A binder at this site had to cover exposed hydrophobic side chains while also satisfying the charges and backbone groups scattered among them. The surface was formed by strands, loops and helical residues of a beta-hydroxyacyl-ACP dehydratase from Bradymonadales.

Target sequence: MGEETFDLSSGGVEKVLRRLRRKPLLDAAAWPTGVAGVGSGERGAVEGLLPHRGSMLLVDELVGVDLERRLAVGRRLITEEHVGLDGHFPGDPVLPGVLLVEMMGQVGLCLYGLMLRAELPGEAAALQVRATKVLGAHFVREVRPGQRVDLVVQATRFDTMLGECVAQALVEGQVVGAMAGEVTVF

Starting helical minibinder: SAFLNADIDELGFSEVAKIFVEERKKNPLMRDFLFLMRDDEDVRKVVDLLQKGDKKKYESMSKEEKEKFKRTFKRIQKAYKKFLEEQ

Predicted starting complex, target first:
């Protein structure tokens, strides 16, 4: 298969982030659509996969999931009322980079939750998935109110104890941020 | 706990896997313990196979692979016992 692989071991993370910030993992035409492999409804997938609510639920929808490619795409519209923008910065609203990391992380939690459901039918509900490391993050461009962010996440390692992923945030097809992260199954 | 005394040769893989899954599901201390062990690749391989309960995968392993699996399983039990004693 011609899919790109990423080494997140010590010393490799910076190289991976430099690649991730340069260009998209795949063209939007190749994005999955719908929640493949699990059969849940598209609009309900985020609320059924994440405990986050209110201002901390930072993913508006899953555009699609492909469990064979270990790939998920989520989406978020940044509004003037977005958490953090009234103070960051007054008169000059810019999405804080840490919230961009949180957005990518939430799509990662959705992906890994679905991967666990596929591996452990009937038992996945007893396990919780939590983000446990940000291995690194690069911020390329500022994100402002009115912009729609696409969040592309690829799992690079998966088992029923631990997962690793790479992720990108895109605005109008351009990389605005990238990260690598770890989730742990509890 | 049943996990600390489980023996794959006495109970078989499937029964030990069930015991592990129940301990992980019901005991927050097992969850805390596994979090601390998450960087140990041999531990992760054992945990993954037990969690999946994949008897066919276990039975297909070579003698050497099964012995390493069982040694790692015993190491997990010993470390978990020590972890519990320190709580």
């Amino acid at each position: 298969m011609g899919e790109e692989t990423f080494d997140l071991s010590s010393g490799g993370v910076e190289k991976v982030l430099r690649r991730l910030r340069r260009k998209p993992l795949l063209d939007a035409a190749a994005w999955p659509t719908g929640v493949a492999g699990v059969g849940s409804g598209e609009r309900g997938a985020v609320e059924g996969l994440l405990p986050h609510r209110g201002s901390m639920l930072l993913v508006d929808e899953l555009v699609g999931v492909d469990l064979e490619r270990r790939l998920a795409v989520g989406r978020r519209l940044i509004t003037e009322e977005h958490v953090g923008l009234d103070g960051h910065f007054p008169g000059d609203p810019v999405l804080p980079g840490v919230l961009l990391v949180e957005m990518m992380g939430q799509v990662g939690l959705c992906l890994y939750g679905l991967m666990l459901r596929a591996e452990l039918p009937g038992e996945a509900a007893a396990l919780q998935v939590r983000a446990t490391k940000v291995l690194g993050a690069h911020f390329v461009r500022e994100v402002r109110p009115g912009q729609r962010v696409d969040l592309v996440v690829q799992a690079t390692r998966f088992d029923t104890m631990l997962g690793e992923c790479v992720a990108q945030a895109l605005v109008e097809g351009q990389v605005v941020g990238a990260m690598a992260g770890e989730v742990t199954v509890f | 706990s049943a996990f600390l005394n489980a023996d794959i040769d006495e109970l078989g893989f499937s029964e030990v896997a069930k015991i592990f899954v129940e301990e992980r599901k019901k005991n927050p201390l097992m969850r805390d313990f596994l979090f601390l062990m998450r960087d140990d690749e041999d531990v992760r391989k054992v945990v993954d196979l037990l969690q999946k309960g994949d008897k066919k995968k276990y039975e297909s392993m070579s003698k050497e692979e099964k012995e390493k699996f069982k040694r790692t399983f015993k190491r997990i039990q010993k470390a978990y016992k020590k972890f519990l004693e320190e709580q």

All structures and binding verdicts here came from computation, not from experiment. Each variant was built on the best design so far, the incumbent. Substitutions were always in the binder, and residues numbered above 100 belong to the target.

The first variant was K25G/D48R. K25, in helix 1, had rested on target A126, while D48, in helix 3, had hydrogen-bonded to T160 beside the like-charged D159. The pair was predicted to be neutral and was not kept. G25 made no lasting contact, and R48 formed a salt bridge with E119 and lay against F158 and D159, though near the target's R70. Gains and losses may have cancelled.

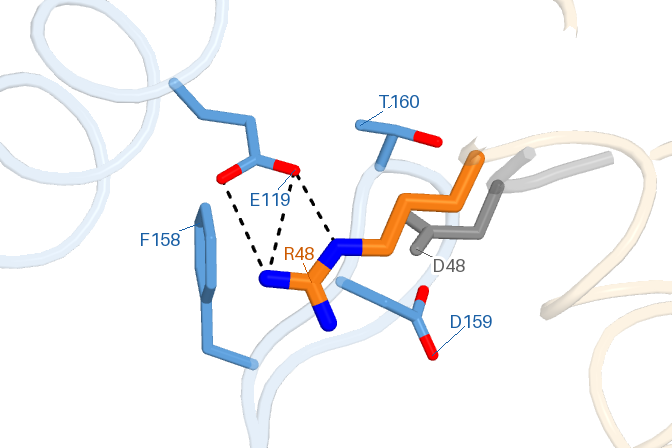
D48R is shown with target E119, F158, D159 and T160, the old side chain in gray, the new in orange and the target residues in blue. These views use one predicted model apiece and draw its polar contacts as dashes; the text follows the consensus of the predictions, so the two can differ.

R24K/D48E preserved both charges. R24, in helix 1, had leaned on target L127 and hydrogen-bonded to the backbone of T160 and V185, and D48 had also held T160. This variant was predicted to bind far worse. It could not be placed reliably on the target, which suggested that charge alone was not enough at one or both positions.

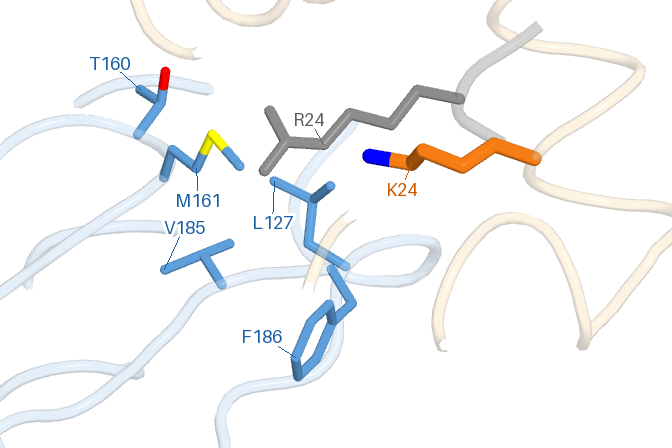
R24K is shown with target L127, T160, M161, V185 and F186.

K25E/F35N replaced the lysine on target A126 and a helix 2 phenylalanine that had covered T132, T184 and F186. It underperformed in silico, with no trustworthy bound arrangement to inspect. Loss of the aromatic ring was a plausible cause, but could not be separated from the charge reversal.

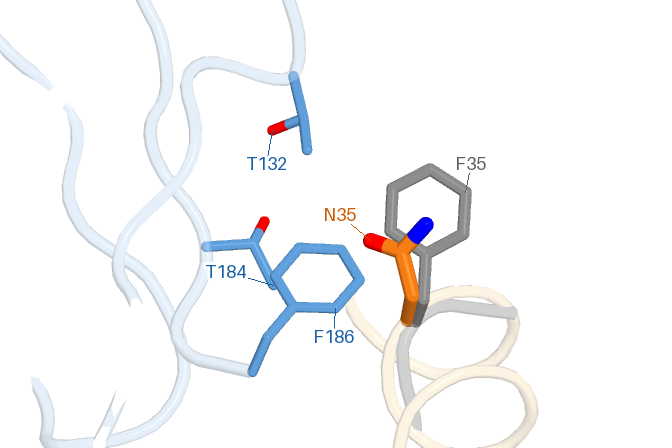
F35N appears beside target T132, T184 and F186.

In R24L/V47A, the substitutions fell on the arginine bonded to the target backbone and a helix 3 valine touching M161. Together they were predicted to be deleterious, and the binding geometry was again uncertain. A leucine side chain cannot donate hydrogen bonds and alanine buries less surface than valine, so either could have contributed.

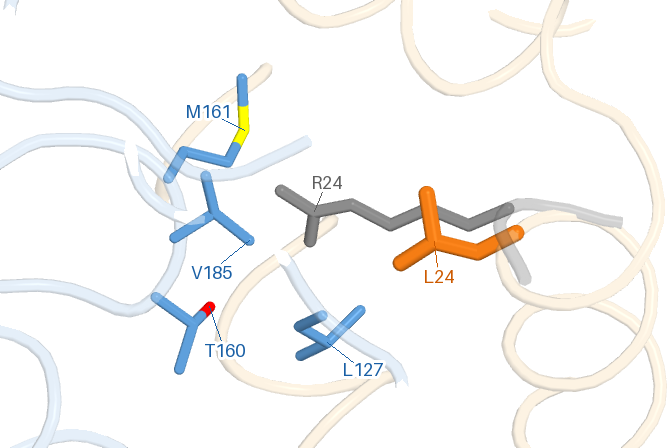
R24L is drawn with target L127, T160, M161 and V185.

Next came R31K/D39Y. R31, in helix 2, had contacted target F186, and the loop residue D39 had sat close to another acid, E182. The variant was predicted to bind better and became the incumbent. K31 still met F186, while Y39 lay against L162 and E182 and hydrogen-bonded to the latter. Turning a repulsion into a hydrogen bond offered a likely explanation, although neither substitution was tested alone.

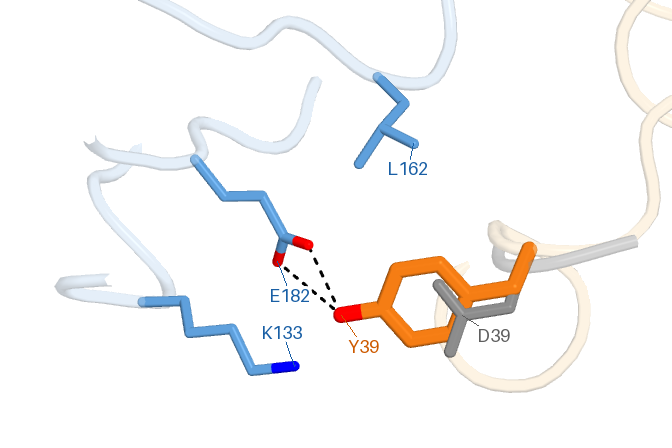
D39Y is shown with target K133, L162 and E182.

K25F/R44Y introduced two aromatic rings. K25 had touched target A126, and R44, in helix 3, had lain across M161 and L162 while pairing with D159 near R157. Predicted binding was weaker. F25 stayed on A126 and Y44 contacted R157, D159 and M161, but the D159 salt bridge disappeared, as did one between binder E41 and R157. The new packing may not have repaid these losses.

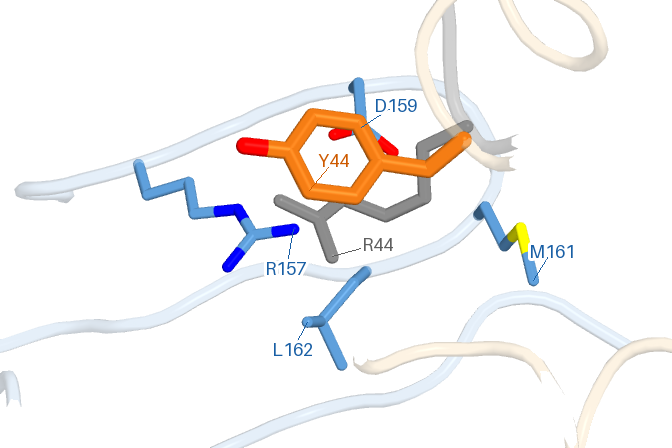
R44Y appears among target R157, D159, M161 and L162.

D48K/Q51N altered neighbouring turns of helix 3, where D48 had bonded to target T160 and Q51 had touched L120, L127 and T160. It underperformed the incumbent in silico. K48 merely rested on T160, and N51 reached only L120. Binder R24 also traded its backbone hydrogen bonds for a salt bridge with E123, so the cost may have spread beyond the substituted positions.

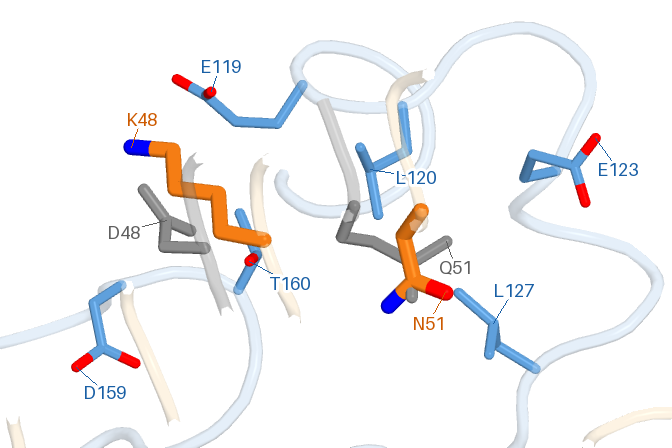
D48K and Q51N are shown with target E119, L120, E123, L127, D159 and T160.

R24F changed only the arginine that had contacted target L127 and the backbone of T160 and V185. The substitution was predicted to be deleterious. The ring settled against L127 and F186 but offered no hydrogen bonds, and binder Q51 lost touch with L120 and L127. Like the earlier lysine and leucine variants, this was consistent with a need for arginine's branched set of hydrogen-bond donors.

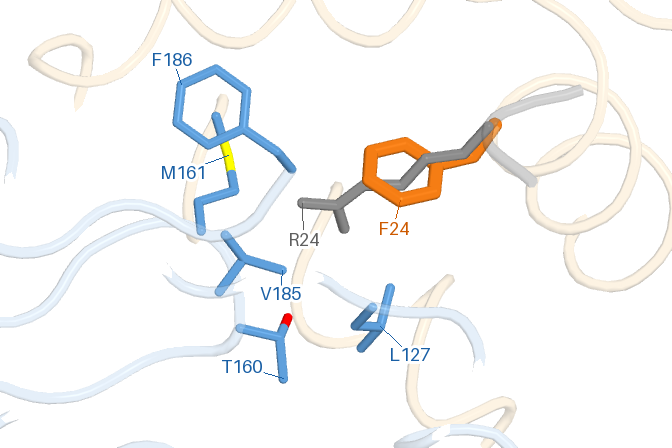
R24F is drawn beside target L127, T160, M161, V185 and F186.

K52R exchanged a helix 3 lysine that had paired with target E119 and touched L120. This variant was predicted to bind more tightly and was carried forward. R52 kept both partners, while the E41 salt bridge and the contact of Q51 with L120 were lost. Arginine may have met the carboxylate with better geometry, but the contacts did not explain the gain.

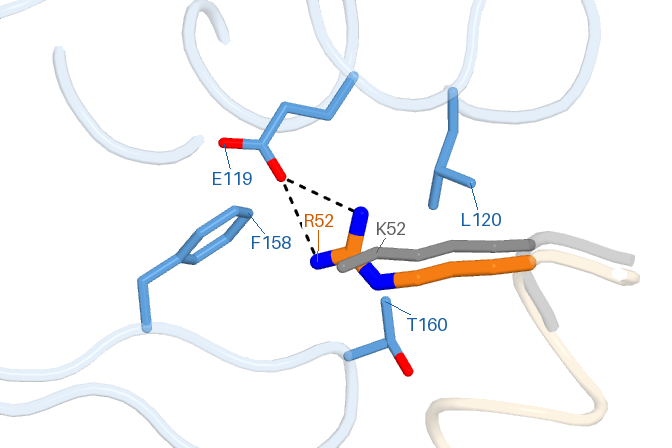
K52R is shown with target E119, L120, F158 and T160.

V47Q/D48T replaced the valine on target M161 and the aspartate bonded to T160. The combination was predicted to be strongly deleterious. Q47 made its own hydrogen bond to T160, but T48 only grazed D159 and T160, and binder Q51 came away from L127 and T160. The new bond apparently could not make up for the disrupted arrangement around T160.

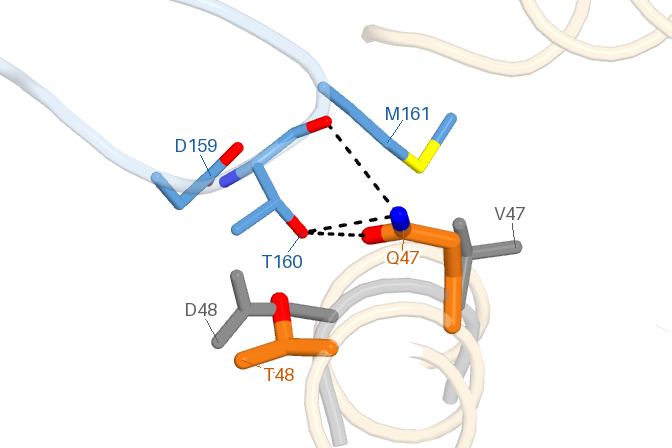
V47Q and D48T appear with target D159, T160 and M161.

K25F/G53Q revisited the lysine on target A126 and changed a loop glycine that had no persistent partner. It outperformed the incumbent in silico and took its place. F25 held no stable contact and Q53 only brushed A124. Elsewhere, however, binder V21 met A124, Q51 bonded to the A124 backbone, and Y39 bonded to K133. The benefit seemed indirect and could not be assigned to either substitution.

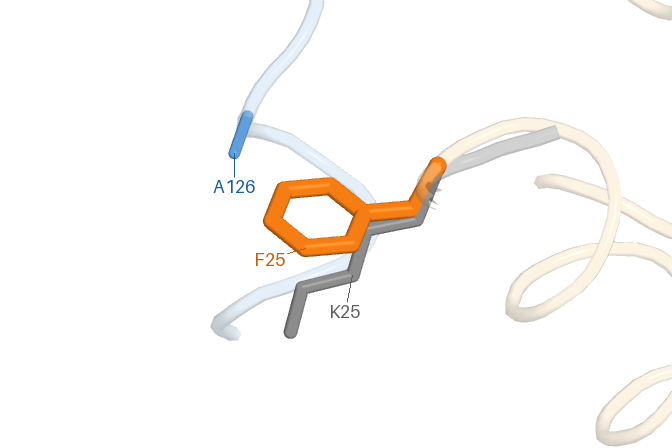
K25F is shown near target A126.

L34V/V47N changed two hydrophobic residues, from helices 2 and 3, that had both pressed on target M161. The variant was predicted to bind much more weakly. Both replacements still reached M161, and N47 hydrogen-bonded to T160, while binder D48 lost its packing against D159. As with glutamine, an amide at position 47 may have been costly to bury beside methionine, though the shorter V34 could also have mattered.

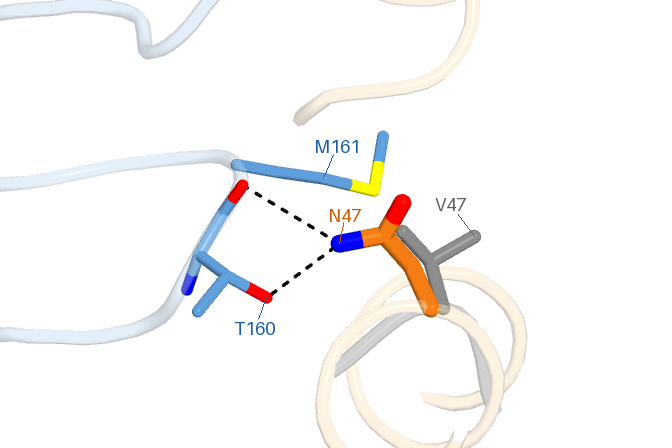
V47N is drawn with target T160 and M161.

E22K reversed the charge of a helix 1 residue with no sustained target contact. It was predicted to be neutral, so the incumbent stood. The lysine found no partner either, which probably explained why its charge mattered little.

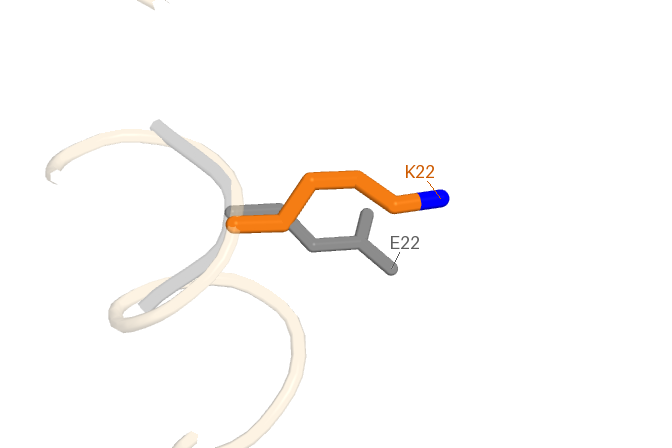
E22K is shown with no target residue close enough to draw.

Q51F replaced the glutamine that had bonded to the backbone of target A124 and rested on L127 and T160. It underperformed badly in silico. F51 kept the packing but lost the hydrogen bond. Binder V21 left A124, and R24 shifted from the backbone of T160 and V185 to that of F186. Glutamine therefore seemed to supply both a polar contact and a shape that suited its neighbours.

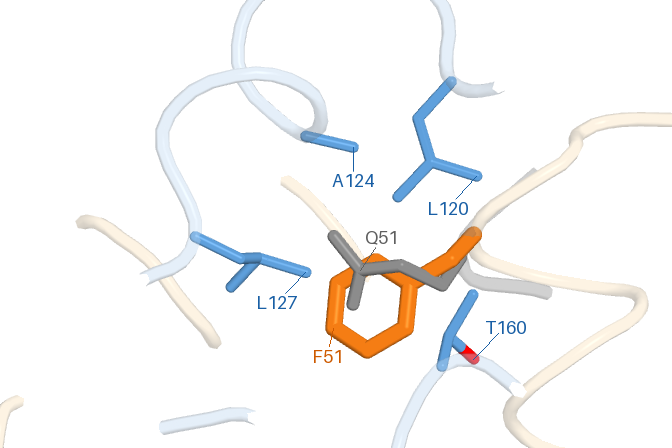
Q51F appears among target L120, A124, L127 and T160.

Y39R/R52Y swapped residue types between two positions. Y39 had touched target L162 and bonded to K133 and E182, while R52 had paired with E119 and contacted L120. Predicted binding was far worse. R39 formed salt bridges with E164 and E182, but gave up L162 and sat near the positive K133. Y52 replaced the E119 salt bridge with a hydrogen bond, and binder V21 and Q51 lost their holds on A124. Either substitution might have been responsible.

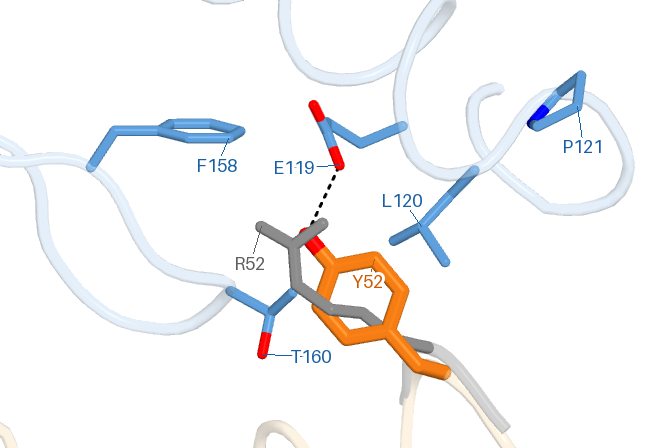
R52Y is shown with target E119, L120, P121, F158 and T160.

The best design overall carried K25F/R31K/D39Y/K52R/G53Q. It was predicted to bind far better than the starting design, with a confidently modelled interface.

Final sequence: SAFLNADIDELGFSEVAKIFVEERFKNPLMKDFLFLMRYDEDVRKVVDLLQRQDKKKYESMSKEEKEKFKRTFKRIQKAYKKFLEEQ

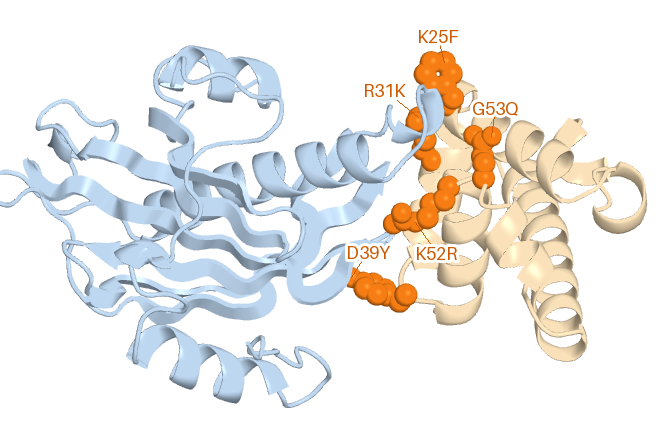
The whole final complex is shown with the target in pale blue, the binder in pale orange and the side chains that differ from the start as orange spheres.

The predictions favored a binder with a hydrophobic centre: L34, V43 and V47 around target M161, and F35 over T132, T184 and F186. They also favored hydrogen bonds to the target backbone, from arginine at 24, aspartate at 48 and glutamine at 51, although a variant with arginine at 48 was tolerated. Arginines at 38, 44 and 52 paired with target E182, D159 and E119, respectively, and an uncharged tyrosine at 39 suited the opposite charges of K133 and E182. Positions 22 and 25 appeared more permissive. The predictions argued against replacing R24 or Q51, and, on the evidence of paired substitutions only, against polar side chains at 35 or 47 and against trading salt-bridging arginines for tyrosine.